# Tuning a nanobody against a bacterial reverse transcriptase

The target is a bacterial RNA-directed DNA polymerase (reverse transcriptase).

Target sequence: MREMYERLHLRVNEKKTEVGPVFGRKFLGYCLRRWSGNTVKVAVASKALDTFKQRIRDITRRVGGKSLKQVAEQMREYLPGWKAYFSLAQTPQTFKDLDSWTRHRLRAIQLKQWRTGTTAYSRLRALGATHELAALIAGGTGSWWGHSEAGLNRILTVKYFDDLGFPRLT

Starting nanobody, numbered sequentially along the chain: QVQLVESGGGLVQAGGSLRLSCAASGFTGEVDNMYWYRQAPGKEREWVAAIWIGVGLTEYADSVKGRFTISRDNAKNTVYLQMNSLKPEDTAVYYCYVNDGGDYWGQGTQVTVSA

Folding the sequences together gives this model.
């Protein structure tokens, strides 16, 4: 905690026990959060999380006519800077959750861009899906969110999106 | 040992409401994200809703958006699905699901919506 204060030139608000931004320009977007026992951790403030969520929604908007490559370019313009700015946050689960949510949206985009069950089946088979899994996902293409985790995640993996150039927080 | 237990299913008339619960146990920490799926007889299992618990994000299938609400109990590893304005086509076995180092499914709870 103190080492982080020195790096960020942060000052703790000693009058408050609330979680929130803690003073000075170096604390913009950070807050202090109570953890198990008597420890306190530096976290991303809810306002900064809301801004991040909105930016990802804007980039991953399915009606924009963008290819996944163009989406990756836009994310490369945003995520690395955000990650670097919040690098002192002591809450790794927050970053994992945001990455997981982002991939959920990316999988939905991929399904929409394949447009038909025939194309989805063909593309999934080319990516190494079994006939059974590809047929299952292709048969449910009208419910494109419905397969983004419990099936599609085994084919459109973290590696798949890494290879397309998508940045991650983790 | 990881377990997911659904409850709250039942028989309800069209236009009615039900609240499903999914209690998670045996996980090393808080469950990060949970999903609701459903499976009608003779149909494929389909996703209904998801929650990323630590960041308060929710997503819904188009067929239930505006009618169903996923939420959590902050003090427990329990996630709820509030189902309003139920339709006969919502009749299914509802499952909770976690993808955290493996595929973990609950036993399911039956929801039946009569006309």
């Amino acid at each position: 905690m103190r080492e982080m204060y020195e790096r960020l030139h942060l000052r703790v608000n000693e009058k408050k026990t609330e979680v929130g931004p803690v003073f000075g320009r170096k604390f913009l977007g950070y807050c202090l959060r109570r953890w198990s026992g008597n420890t306190v951790k530096v976290a991303v403030a809810s306002k900064a999380l809301d801004t991040f969520k909105q930016r990802i929604r804007d980039i991953t908007r399915r009606v924009g006519g963008k290819s996944l490559k163009q989406v990756a370019e836009q994310m490369r313009e945003y995520l690395p800077g955000w990650k670097a700015y919040f690098s002192l946050a002591q809450t790794p689960q927050t970053f994992k959750d945001l990455d997981s949510w982002t991939r959920h949206r990316l999988r939905a985009i991929q399904l929409k861009q394949w447009r038909t069950g025939t194309t989805a089946y063909s593309r999934l088979r080319a990516l190494g899906a079994t006939h059974e899994l590809a047929a299952l996902i292709a048969g449910g293409t009208g419910s494109w969110w419905g397969h983004s985790e419990a099936g599609l995640n085994r084919i459109l993996t973290v590696k798949y999106f890494d290879d397309l150039g998508f940045p991650r927080l983790t | 040992q990881v377990q997911l237990v659904e409850s709250g299913g039942g028989l309800v008339q069209a236009g009615g409401s039900l609240r499903l619960s999914c209690a998670a146990s045996g996980f090393t920490g808080e469950v990060d994200n949970m999903y609701w799926y459903r499976q009608a007889p003779g149909k494929e299992r389909e996703w209904v809703a998801a929650i990323w618990i630590g960041v308060g994000l929710t997503e819904y299938a188009d067929s239930v958006k505006g009618r169903f609400t996923i939420s959590r109990d902050n003090a427990k590893n329990t996630v709820y699905l509030q189902m309003n304005s139920l339709k006969p086509e919502d009749t299914a076995v509802y499952y909770c699901y976690v993808n955290d180092g493996g595929d973990y499914w609950g036993q399911g709870t039956q929801v039946t919506v009569s006309a």

All structures and binding outcomes here are computer predictions, not laboratory measurements.

## CDR3 and the loop at target A150

Round 1 tried Y97F in the nanobody's CDR3, and the predicted effect was neutral. Tyrosine had rested against A150 in a target loop, and phenylalanine did the same, suggesting that this contact needed the ring but not its hydroxyl. Elsewhere, binder E59 stopped touching target W145. The starting design remained the baseline.

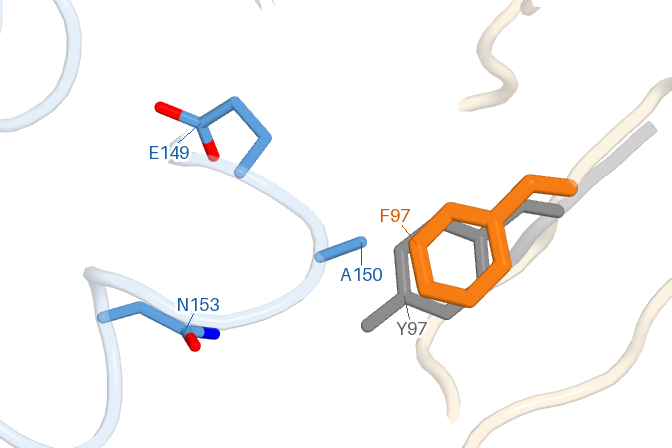
Y97F beside target E149, A150 and N153, with the old side chain in gray, the new one in orange and target residues in blue. These views use one predicted model apiece and draw its polar contacts as dashes; some don't hold up in repeat predictions, and the text doesn't count them.

## CDR2 and the helix around target W101

Round 2, L57Q + E59D, came out far behind in the prediction. In CDR2, L57 had lain against target K53 and W101, while E59 had hydrogen-bonded to W101, formed a salt bridge with R105 and touched W145. The variant had no reliable docked structure. Glutamine made a greasy contact polar and aspartate shortened the acid's reach, so either could have been responsible.

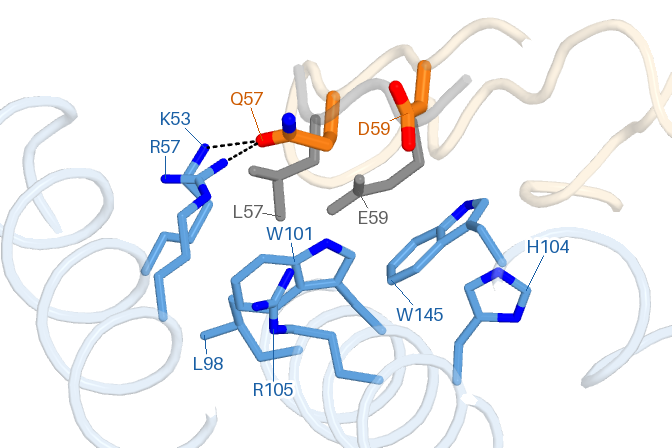
L57Q + E59D with target K53, W101, R105 and W145.

In round 3, V55A + E59Q was expected to hurt badly. Binder V55 had nestled against target T94, D97 and L98, with its backbone hydrogen-bonded to K53. Alanine offers less surface to that patch, and glutamine at 59 lacks the charge to pair with target R105. Both are plausible costs, but the binder could not be placed with confidence, and the two were not separated.

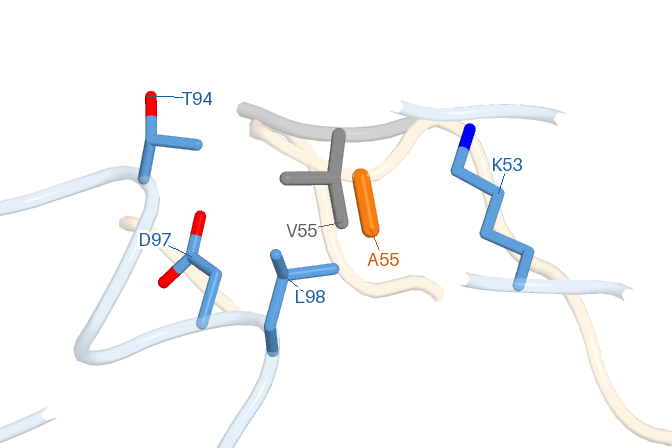
V55A laid onto the earlier design's pose, near target K53, T94, D97 and L98.

Round 4 made the single replacement W52G, with a strongly negative predicted effect. This CDR2 tryptophan had spread across D97, S100, W101 and H104 on a target helix and hydrogen-bonded to S100. With glycine, no convincing complex emerged. The large ring probably served as an anchor.

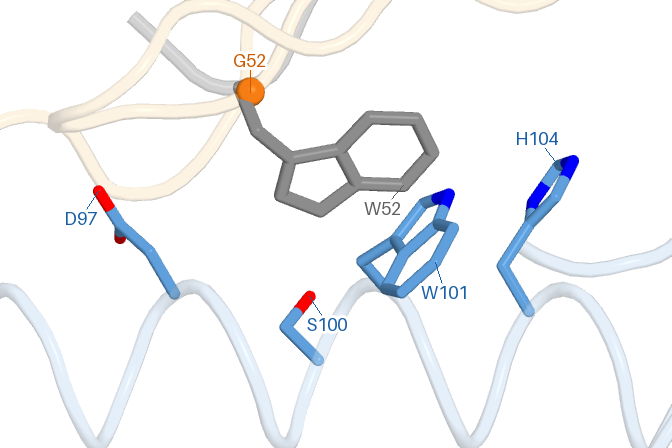
W52G laid onto the earlier design's pose, facing target D97, S100, W101 and H104.

L57E, in round 5, also fell far behind in the prediction and yielded no dependable binding arrangement. An acid near target K53 might look attractive, but leucine had been packing against that lysine and the W101 ring. The likely lesson is that this spot suits a nonpolar side chain better than a charged one.

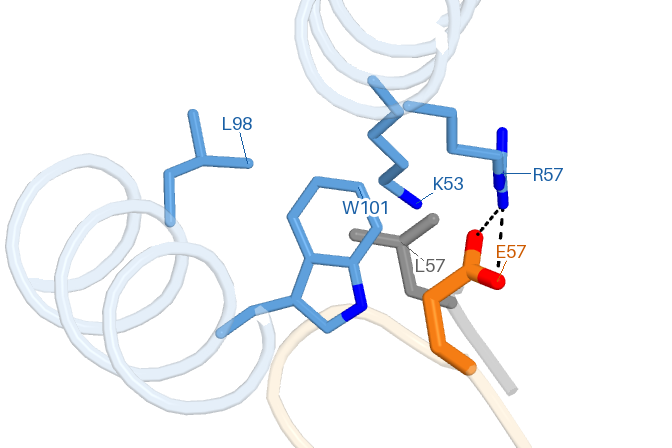
L57E with target K53, R57, L98 and W101.

## CDR1 at target Q93, alongside CDR2

Round 6 combined D32E + L57K and was expected to hurt severely. D32, in CDR1, had touched and hydrogen-bonded to target Q93 while sitting near the like charge of target D97. Glutamate kept that negative charge, and lysine brought a positive one toward target K53. Either could be unwelcome, though the modelled complex was too uncertain to say. The starting design was still the baseline.

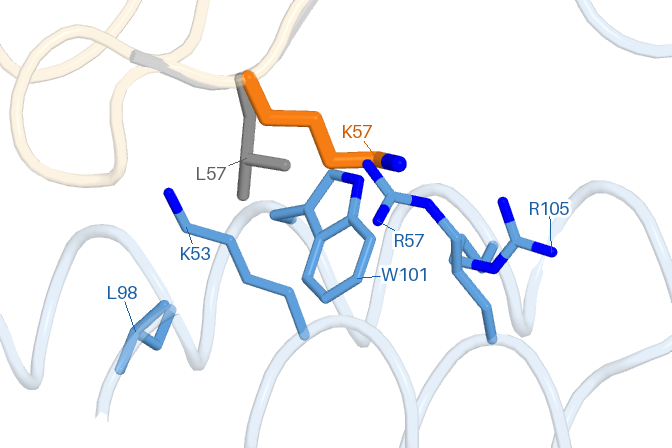
L57K laid onto the earlier design's pose, near target K53, R57, W101 and R105.

For round 7, D32H + L57V, the predicted effect was positive. Histidine preserved the packing and hydrogen bond with target Q93 and removed the like-charge pairing with D97. Valine kept a nonpolar contact with target K53 and W101, although binder E59 lost touch with W145. Relief of repulsion is a reasonable explanation, but neither replacement was tested alone. Both entered the baseline.

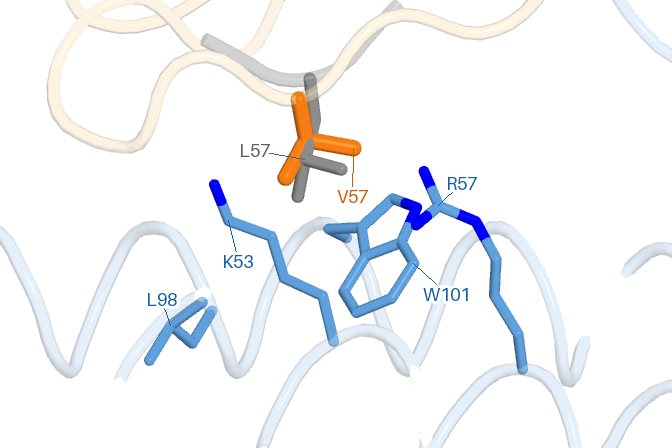
L57V with target K53, R57, L98 and W101.

Round 8, H32F + N99G, landed well behind that new baseline in the prediction. Phenylalanine lay against target Q93 and D97 but could not form histidine's hydrogen bond. In CDR3, N99 had only grazed target N153, and glycine made no lasting contact. Binder E59 regained target W145. A greasy ring beside an acid, or a floppier CDR3, might account for the loss.

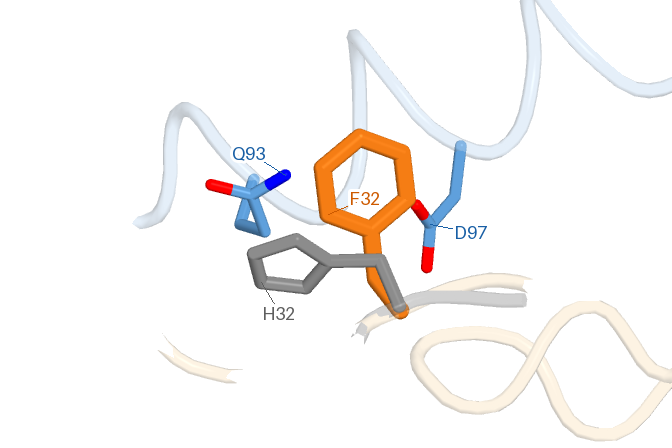
H32F beside target Q93 and D97.

## CDR2 and its neighbours around target D97

In round 9, W52G + T58H had a large negative predicted effect. The nanobody docked differently: the tryptophan's helix contacts were gone, as was T58's light touch on target R57, and both new residues merely brushed target L136. W52G had been damaging alone, and the histidine evidently did not compensate.

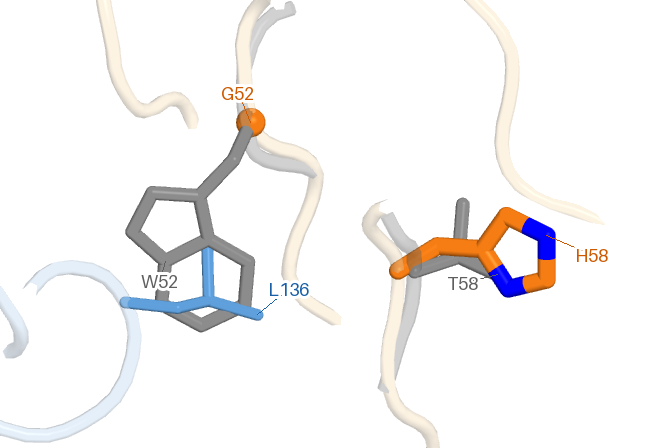
W52G + T58H near target L136, with the old binder laid onto the new pose.

Round 10 introduced G54P, which was expected to hurt greatly. The backbone of this CDR2 glycine had hydrogen-bonded to target D97, and the proline variant found no credible placement. Proline has no backbone NH to donate and sharply restricts the chain, so it may have distorted the turn between binder W52 and V55.

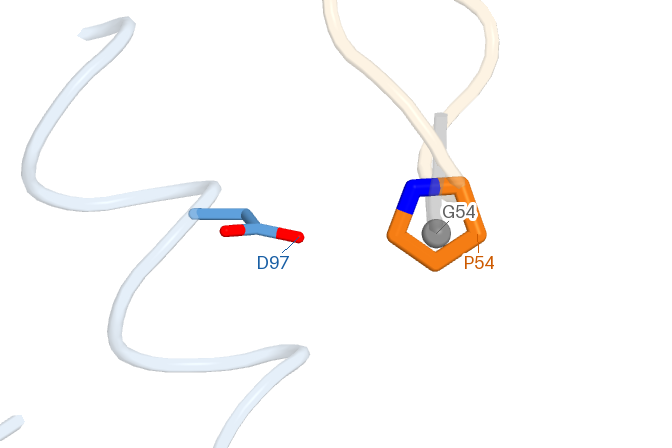
G54P next to target D97.

Round 11, V55L + D103N, came out about level in the prediction. Leucine kept the backbone bond to target K53 and the packing on D97 and L98, but no longer met T94. In CDR3, asparagine gave up D103's salt bridge with target R154 and only skimmed A150. The hydrogen bonds from binder H32 to target Q93 and from binder G54 to target D97 also disappeared. These bonds seemed dispensable, unless the leucine offset their loss. The baseline did not change.

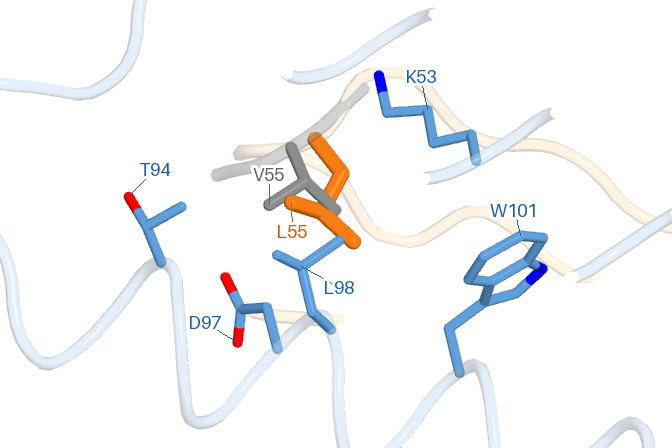
V55L with target K53, T94, D97 and L98.

With H32N + W52F in round 12, the predicted effect was heavily negative, and no trustworthy complex formed. Asparagine can hydrogen-bond but is smaller than the histidine that had met target Q93. Phenylalanine covers less helix than tryptophan and has no ring NH to offer target S100. The result fits a need for tryptophan at 52, although the asparagine may have contributed.

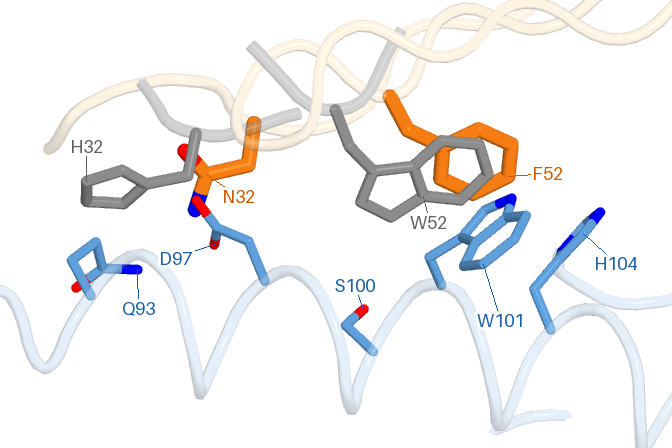
H32N + W52F with target Q93, D97, S100, W101 and H104.

Round 13, T28P + V55I, came out ahead in the prediction. Position 28, in CDR1, had no persistent target contact before or after. Isoleucine retained valine's backbone bond to target K53 and its packing on T94, D97 and L98, while the hydrogen bonds from binder H32 and G54 dropped away. The extra carbon may have filled the patch better, or proline may have stiffened CDR1, but the contacts did not settle it. Both replacements were carried forward.

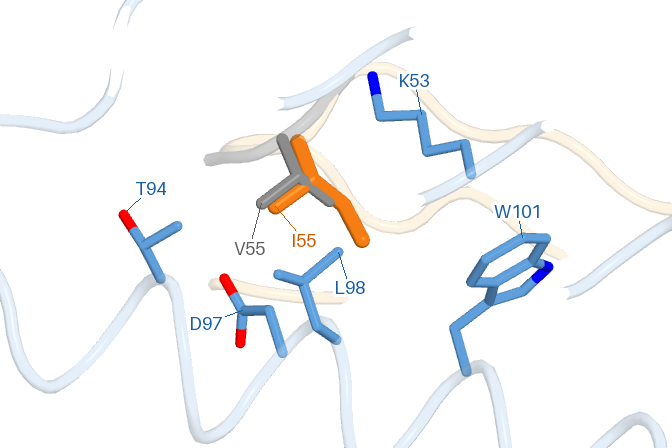
V55I with target K53, T94, D97 and L98.

## Binder positions 57 and 59, with CDR3 and CDR1

V57W + D103N, in round 14, was expected to hurt. Tryptophan reached beyond target K53 and W101 to L49 and L98, while asparagine traded the R154 salt bridge for faint contact with target N153 and R154. The nanobody shifted. Its H32 and G54 hydrogen bonds returned, and the I55 backbone bonded to target D97 instead of K53. Binder W47 lost a backbone bond to target G146, and binder E59 stopped packing on W101. Since D103N had been tolerated alongside V55L, the bulky ring is the likelier, though unproven, cause.

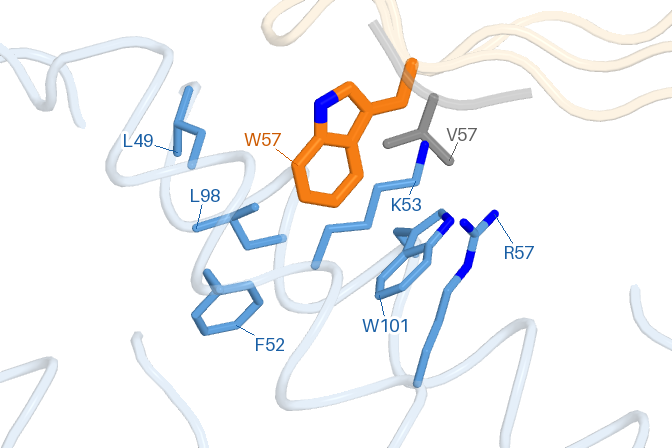
V57W with target L49, K53, L98 and W101.

Round 15, H32L + E59F, finished far behind in the prediction. Leucine still touched target Q93. Phenylalanine lay against target W101, W144 and W145, but forfeited glutamate's hydrogen bond to W101, salt bridge with R105 and packing on H104. As the nanobody moved, its N33 bonded to target D97 and its D62 met target G142 and S143, while its Y35 and Y37 let go of target E149 and A150. The new contacts apparently could not repay those losses.

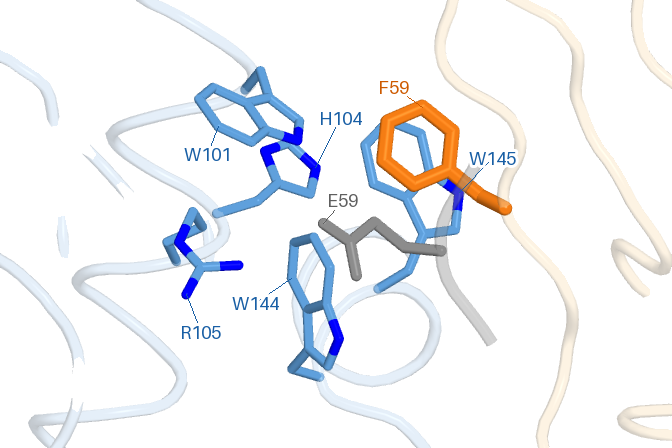
E59F among target W101, H104, R105, W144 and W145.

## CDR3 position 102

Round 16 tried G102R, and the predicted effect was positive. Neither glycine nor arginine held a stable contact with the target, so direct interactions did not explain the gain. An influence on CDR3's shape or the binder's overall charge is possible. The replacement joined the baseline.

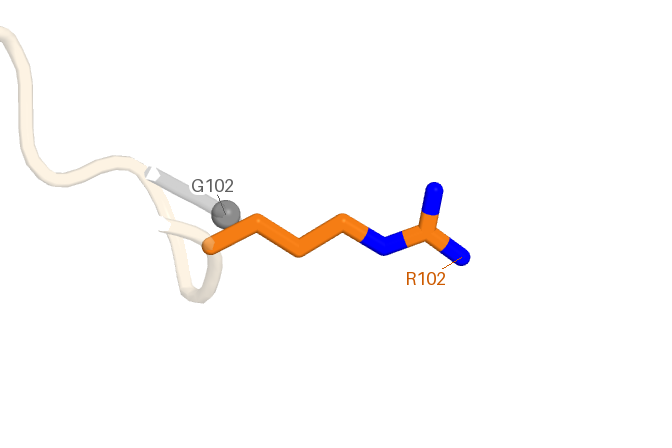
G102R, with no target residue close enough to be drawn.

## The complex as a whole

The best design carried T28P + D32H + V55I + L57V + G102R. It came out far ahead of the start in the prediction, with a confidently modelled interface.

Its sequence: QVQLVESGGGLVQAGGSLRLSCAASGFPGEVHNMYWYRQAPGKEREWVAAIWIGIGVTEYADSVKGRFTISRDNAKNTVYLQMNSLKPEDTAVYYCYVNDGRDYWGQGTQVTVSA

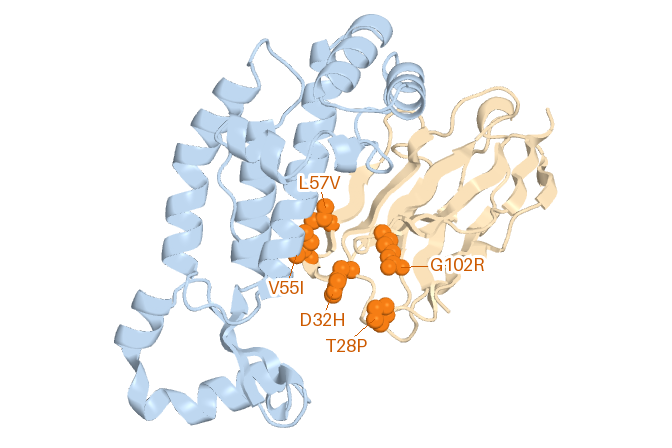
The final complex, with the target in pale blue, the binder in pale orange and side chains that differ from the start as orange spheres.

## What this target wants from a binder

The predictions favor an interface built on CDR2. That means tryptophan at binder position 52 against target S100, W101 and H104, and glycine at 54 in the turn. They also favor a branched hydrophobic residue at 55 against target T94, D97 and L98, and a compact nonpolar one at 57 against target K53 and W101. Glutamate at 59 pairs with target W101 and R105, and every variant that replaced it fell far behind, though always with a second change.

Around that core, the best model had histidine at binder position 32 beside target Q93. Binder Y35 met target E149, and binder Y37, Y97 and W105 gathered around target A150. Framework residues E44, E46 and W47 touched target L136, W145 and H104, respectively. Binder position 97 tolerated phenylalanine, and the salt bridge from binder D103 to target R154 looked negotiable. Arginine at binder position 102 was favored without a clear contact.

The predictions argue against shrinking W52, putting proline at 54 or placing an acid at 57. With less certainty, they also discourage other polar or very bulky residues at 57, alanine at 55, and acidic or strongly hydrophobic residues at 32.